User: How can a binder grip a surface where a small greasy patch lies among acidic side chains that prefer to stay in water? The target is a DNA-binding MarR family transcriptional regulator, and the binder is a 63-residue helical minibinder.

Target sequence: MADKDALSPSFFPLSEGFRSRDYPFYWIARLNAKYSADMDALLKPRGLSSSKWRVLMILHEHGRLSMSDIAIHTVAKLSTITKIVYKMQEAELVVTAPSDEDRRVTEVVLTEQGEEYLEVAREMTHRLVEKAFHGLDAEEIVTLNRCLGKIFNNLNSI

Starting binder: GPTSEELYGMLQANFKRRRDKYKAQKRLAAGGRRSEKIERELEELKAEFRRVLKQFKAALRAQ

Predicted starting complex, target first:
């Protein structure tokens, strides 16, 4: 295991040289707040919620998920996801069915209209994402994802 | 030509009309029936959606 002091002292709050701007969690918190606010400003006037947007994206990526798996992937309460999914089913964006593996589990899949709705939402939000990535190349974004993933996995380790 | 906001409104109206027709189709199916008129209307709405979506993408990218 690497010594915690092997990294620059400014990255650790315990050190005398610590500054908040040298701390990745400072930037993670600010980034999340700004991105969420900008997405809400873009989506809410058009009748989209960020929660519905996240559900659409996760279902598109994974194809078929249970209610509980959607809640995990979207970082939301199961009760919130249940309400969103049934509202989306009422709007013909998804279908629900019992799982073949466990009929007590409800699985969710996008309809053709749900896929089209996501396509519209992607077009609306694309410029915001381009703005956010301005000046970054693909390798920088890949590296960022790798580092964030490592930190997340470390926090989940025993 | 129409603005991106006008085109978005057309896409939303299309979604609402298709939702209503899917619901009507489901009600008929529950009674063991189907409607060729509803099926034609749904195909027309899908074609309209694709045409308007193409315009919407172009309008957003011209901004």
């Amino acid at each position: 295991m690497a010594d915690k002091d092997a990294l620059s002292p400014s990255f650790f709050p315990l050190s005398e040289g610590f500054r908040s701007r040298d701390y990745p969690f400072y930037w993670i918190a600010r980034l999340n707040a700004k991105y969420s606010a900008d997405m809400d400003a873009l989506l809410k006037p058009r009748g989209l919620s960020s929660s519905k947007w996240r559900v659409l994206m996760i279902l598109h990526e994974h194809g078929r998920l249970s209610m509980s798996d959607i809640a995990i992937h979207t970082v939301a309460k199961l009760s919130t996801i249940t309400k969103i999914v049934y509202k989306m089913q009422e709007a013909e964006l998804v279908v629900t069915a019992p799982s073949d593996e466990d009929r007590r589990v409800t699985e969710v899949v996008l309809t053709e209209q749900g896929e089209e709705y996501l396509e519209v939402a992607r077009e609306m939000t694309h410029r915001l994402v381009e703005k956010a990535f301005h000046g970054l190349d693909a390798e920088e974004i890949v590296t960022l994802n790798r580092c964030l993933g490592k930190i997340f996995n470390n926090l989940n380790s025993i | 030509g129409p603005t991106s906001e006008e085109l978005y409104g057309m896409l939303q109206a299309n979604f609402k009309r298709r939702r209503d027709k899917y619901k009507a189709q489901k009600r008929l199916a529950a009674g063991g029936r189907r409607s060729e008129k509803i099926e034609r209307e749904l195909e027309e709405l899908k074609a309209e959606f694709r045409r308007v979506l193409k315009q919407f993408k172009a309008a957003l990218r011209a901004q």

Reply: It must cover the nonpolar patch, here target V120 and M124, while offering partners to the nearby charges. The structures described, like every gain, loss or tie, are computational estimates rather than measurements. Each candidate is compared with the template, meaning the best design so far.

User: Binder E5 forms a salt bridge with target R46, while binder E36 has no steady contact. What is the expected affinity change for E5D+E36K?

Reply: None to speak of, so the template stays. The shorter D5 keeps the bridge, and K36 also finds no steady partner, which probably makes its charge reversal harmless.

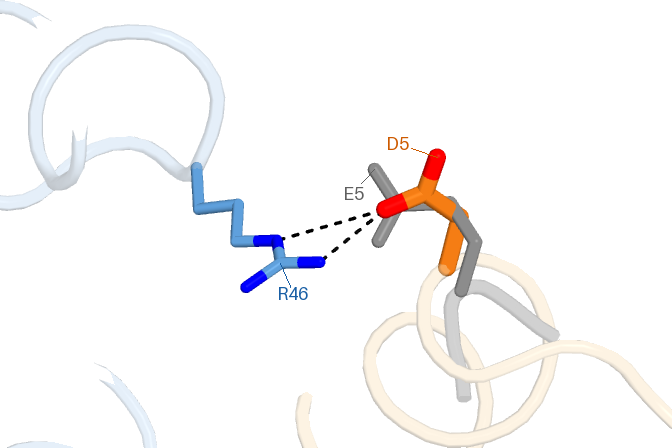
E5D beside target R46, with the old side chain gray, the new one orange and the target blue. Only one of the repeated predictions is pictured each time, with dashes for its possible hydrogen bonds; a bond that most other predictions lack is treated as absent in the text.

User: Binder Y8 lies against target R46, V120 and M124 and hydrogen-bonds to the R46 backbone. Binder Q12 grazes target R46 and Y117. Does Y8F+Q12M enhance binding?

Reply: Yes, predicted binding improves, and both swaps enter the template. F8 keeps the packing without the hydrogen bond, and M12 brushes target V120, which binder F15 stops touching. Less polar side chains may suit this patch, but neither swap can be credited alone.

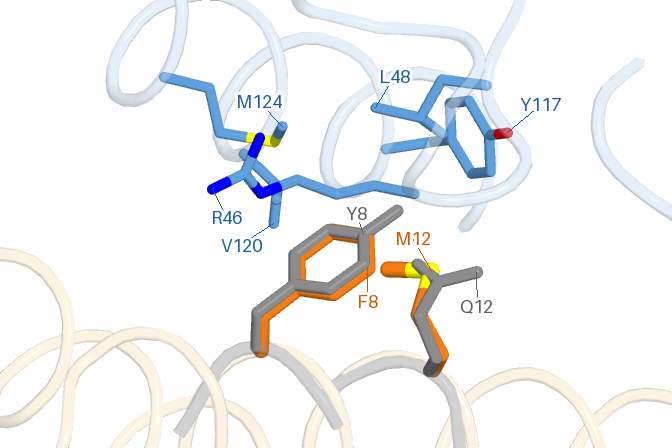
Y8F+Q12M among target R46, L48, Y117, V120 and M124.

User: The binder's terminal Q63 has no steady contact in this template. How would you characterise the impact of Q63E on the bound state?

Reply: The modelled bound state is essentially unaltered, so Q63 stays. E63 only skims target R127, probably too loosely to matter, and binder K46 loses its packing against target E112.

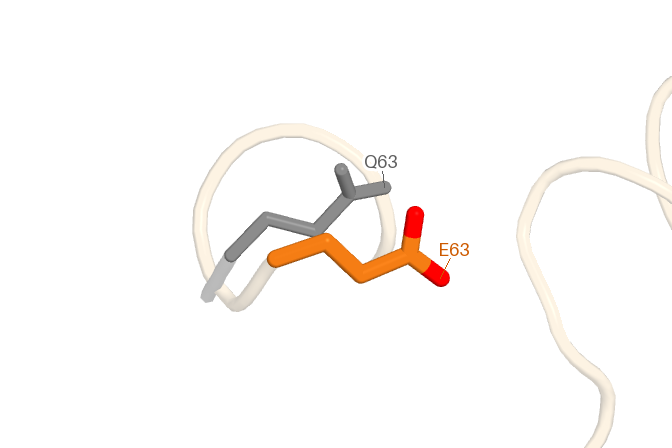
Q63E, with no target residue near enough to draw.

User: Binder M12 brushes target V120, and binder K26 pairs with target E92. Judge M12K+K26R: does binding drop?

Reply: Yes, it is predicted to drop, and the template stands. R26 keeps the salt bridge, binder F15 regains target V120, and K12 grazes target R46, where like charges may repel.

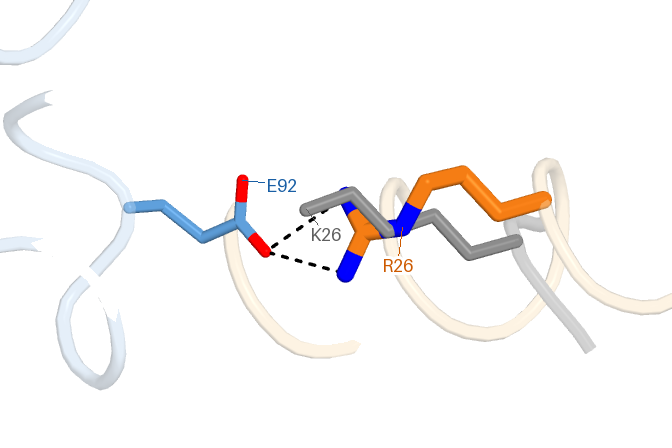
K26R beside target E92.

User: Binder F56, on the second helix, rests on target M124. What affinity change is expected for F56S?

Reply: A large predicted decrease, so F56 stays. Serine makes no steady contact, and binder F15, R19 and K46 each lose an interaction, although F15 regains target V120. The ring probably helps seat the whole binder.

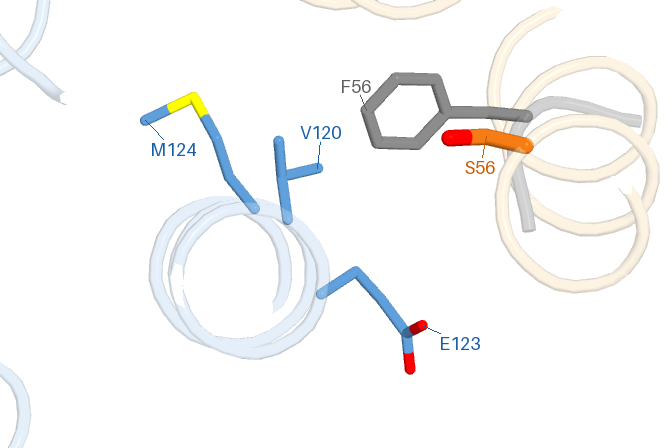
F56S near target V120, E123 and M124.

User: Binder M12 lightly touches target V120, and binder L53 leans on target E119. Does M12W+L53R strengthen binding?

Reply: No, predicted binding falls sharply, and neither swap is kept. This candidate cannot be placed reliably on the target, so no contacts explain the loss.

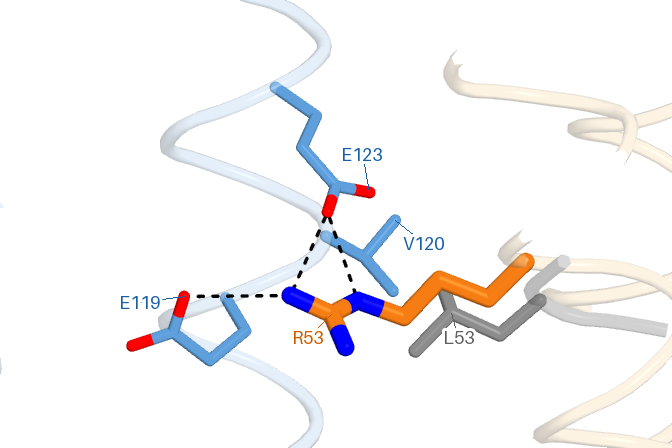
L53R near target E119, V120 and E123.

User: Binder R18 forms a salt bridge with target E116. How does R18K affect the bound state?

Reply: The modelled bound state is stabilised, and K18 joins the template. Lysine keeps the bridge and adds packing against target Q113. Binder F15 regains target V120, and binder K23 settles against target E92. The smaller charged tip may let the first helix fit more closely.

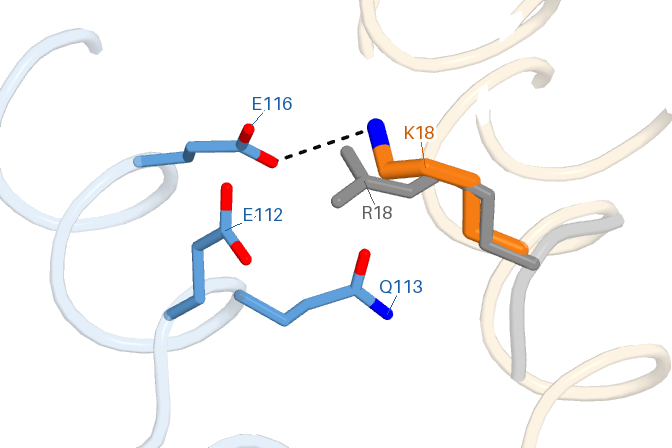
R18K near target E112, Q113 and E116.

User: Binder F15 nestles among target Q113, E116, Y117 and V120, while binder R19 lies against target A91 and E92. Judge F15Y+R19W: does binding drop?

Reply: Yes, steeply in the prediction, so the template is unchanged. No dependable binding geometry emerges. A buried hydroxyl or a bulky indole could be responsible, but their effects cannot be separated.

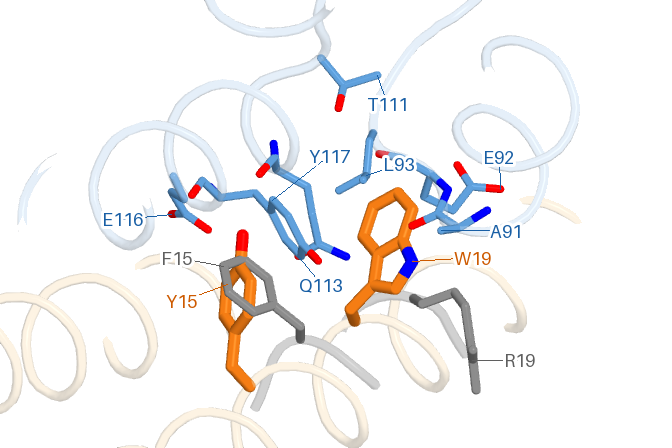
F15Y+R19W laid onto the template's pose, near target A91, E92, Q113, E116 and Y117.

User: Binder E5 pairs with target R46, and binder F8 covers target R46, V120 and M124. What is the expected affinity change for E5D+F8L?

Reply: A large computed decrease, and both swaps are dropped. The binder's placement becomes uncertain. Leucine is also nonpolar, but may not cover the patch as a flat ring does.

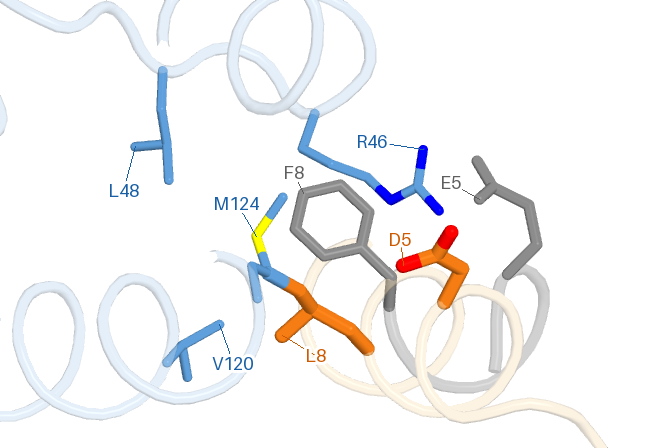
E5D+F8L near target R46, L48, V120 and M124.

User: Binder F49 contacts target E116 and V120, and binder L60 contacts target E123. Does F49K+L60V enhance binding?

Reply: No, it greatly reduces predicted binding, so the template holds. With no trustworthy pose, the cause is conjecture: lysine puts charge near target V120, while valine shortens the reach toward E123.

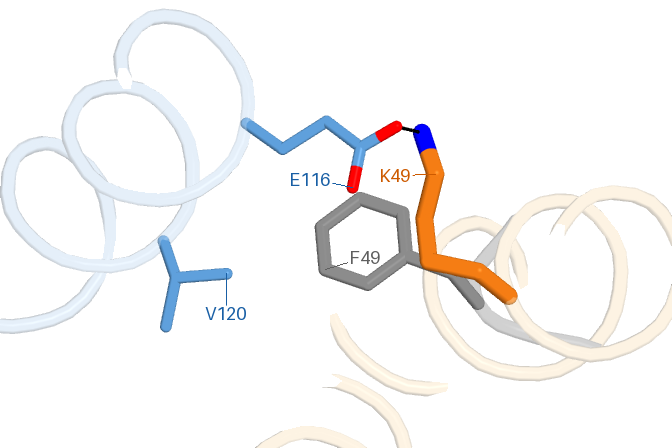
F49K near target E116 and V120.

User: Binder K26 bridges to target E92. How would you characterise the impact of K26R alone?

Reply: The computed bound state is about as stable, and K26 stays. Arginine makes the same bridge, so either cation seems to serve. This points to M12K as the likely cost in M12K+K26R, although that candidate has an earlier template.

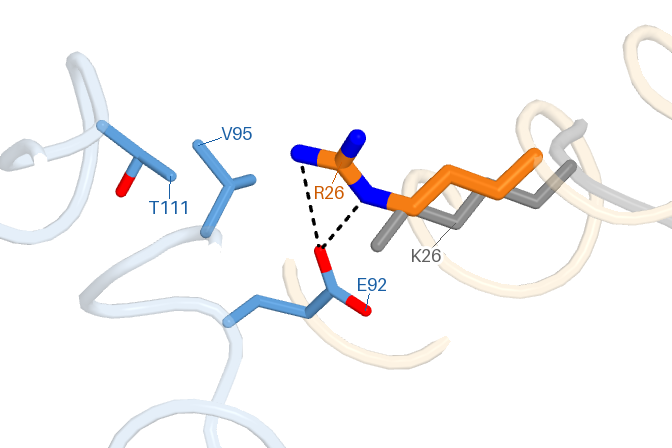
K26R near target E92, V95 and T111.

User: Judge E5D alone, at the binder's salt bridge with target R46: does binding drop?

Reply: No, it is predicted to hold steady, and E5 stays. Aspartate still reaches the arginine, which implicates F8L in the large loss from E5D+F8L.

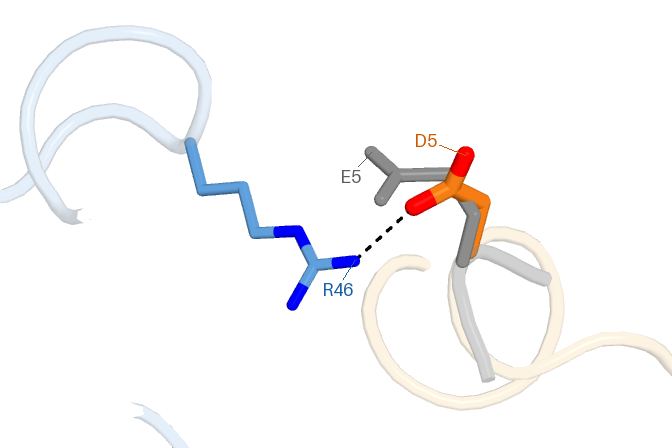
E5D beside target R46.

User: Binder L60 rests against target E123. What affinity change is expected for L60K?

Reply: A predicted decrease, so L60 remains. K60 only grazes target E123 and R127, though binder K57 gains packing against target E119. Glutamate has a nonpolar stem, and leucine probably covers it better than a flexible lysine.

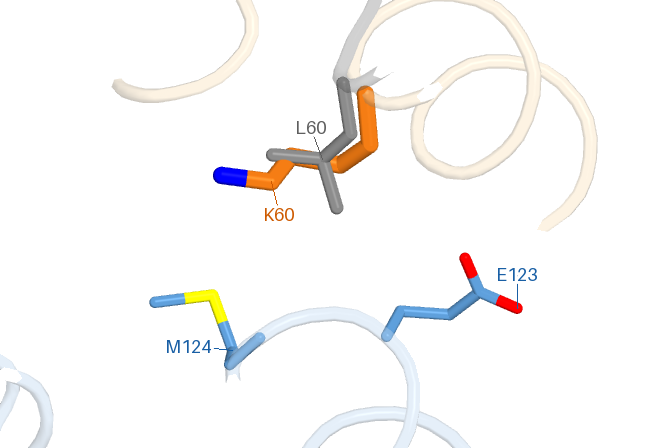
L60K near target E123 and M124.

User: Binder F15 sits among target Q113, E116, Y117 and V120. Binder K23 engages both the backbone and the charge of target E90, and touches E92. Does F15Y+K23R improve binding?

Reply: No, predicted binding is far weaker, and neither swap is kept. The complex has no reliable arrangement. Both candidates containing F15Y fare badly, suggesting that the hydroxyl fits poorly, though neither isolates it.

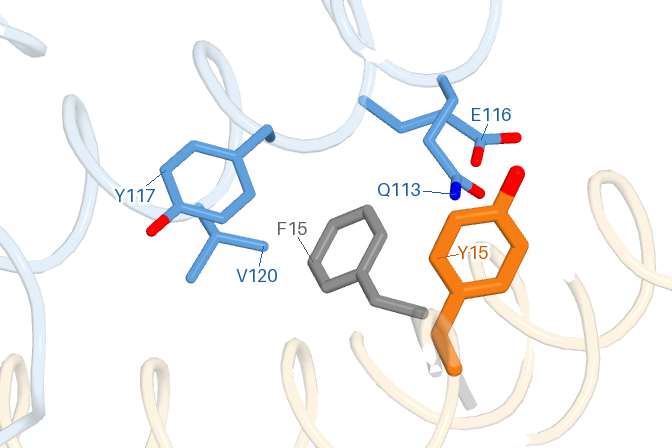
F15Y laid onto the template's pose, among target Q113, E116, Y117 and V120.

User: Besides those ring contacts, binder F15 hydrogen-bonds through its backbone to target Q113. Binder F56 now meets target E123 and M124. What does F15V+F56A do to the bound state?

Reply: The modelled bound state is strongly destabilised, so both rings stay. No clear pose remains to inspect, but shrinking both side chains plausibly leaves gaps under both helices.

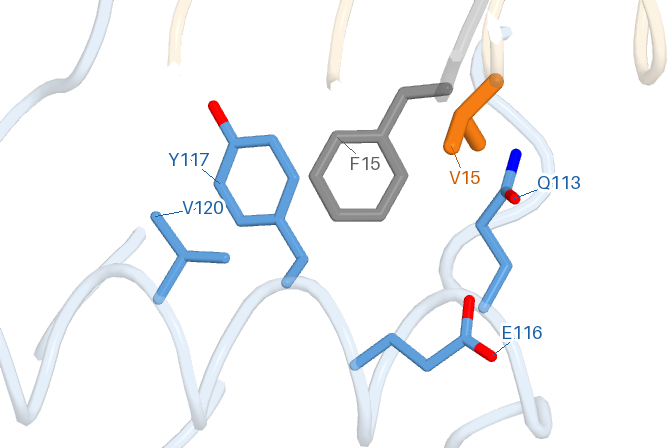
F15V laid onto the template's pose, among target Q113, E116, Y117 and V120.

User: Binder R19 touches target A91 and E92, and binder F49 touches target E116 and V120. Judge R19W+F49K: does binding drop?

Reply: Yes, predicted binding drops heavily, and the template stands. W19 hydrogen-bonds to target E92 and touches T111, while K49 bridges to target E119. Binder K23 and F56 also gain contacts. However, binder L11 and position 49 leave target V120, and binder F15 and K18 each lose an interaction with target Q113. The new contacts apparently cannot repay these central losses.

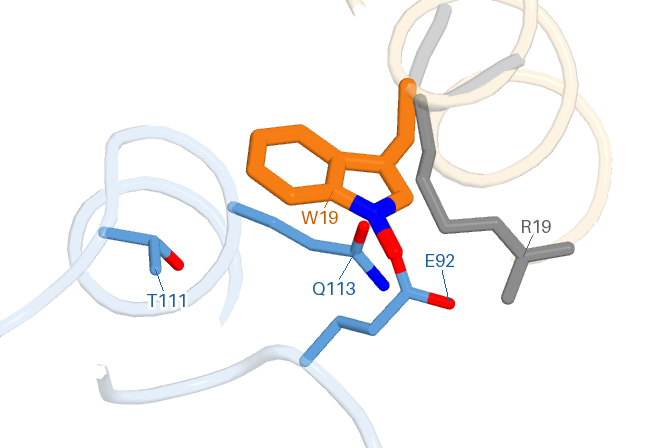
R19W near target E92, T111 and Q113, with the template laid onto the candidate's pose.

User: Binder L11 lies on target V120, and binder L60 on target E123. What is the expected affinity change for L11F+L60S?

Reply: A large predicted decrease, so both leucines stay. The binding geometry is unresolved. Serine may give up useful packing, as L60K suggests, and F11 may crowd the patch.

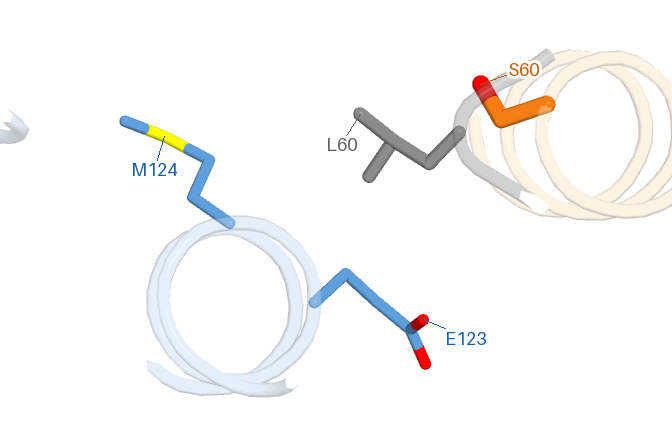
L60S laid onto the template's pose, near target E123 and M124.

User: Which design ranks highest overall?

Reply: The one carrying Y8F+Q12M+R18K. It is predicted to bind far better than the start, with a confidently modelled interface.

Its sequence: GPTSEELFGMLMANFKRKRDKYKAQKRLAAGGRRSEKIERELEELKAEFRRVLKQFKAALRAQ

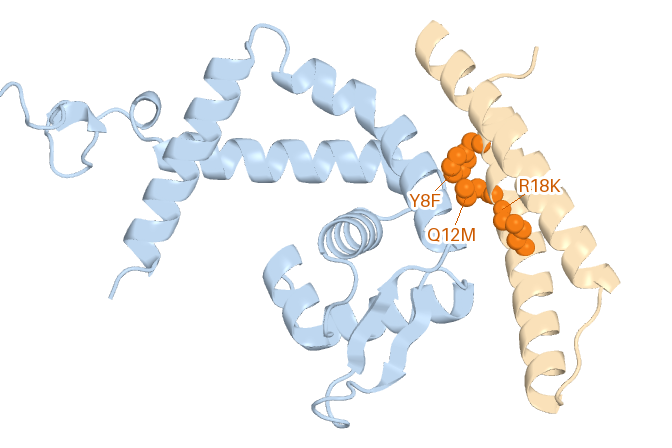
The final complex, with the target pale blue, the binder pale orange and Y8F+Q12M+R18K as orange spheres.

User: What does this target want from a binder?

Reply: The predictions favor a nonpolar centre, with binder F8, L11, F15, F49 and F56 covering target V120 and M124, and binder L53 and L60 lying against target E119 and E123. Single swaps support F56 and L60 directly. The case for the others, and for methionine at binder position 12, rests on paired swaps and contacts.

Around that centre, they favor complementary charges: binder K18, K23, K26, K46, K57 and R61 meet target E116, E90, E92, E112, E119 and E123, respectively. Lysine is preferred to arginine at binder position 18, either serves at 26, and either acid at 5 pairs with target R46.

They disfavor shrinking the central rings or trading nonpolar packing for charge, even beside a glutamate, and probably also adding a hydroxyl to binder F15.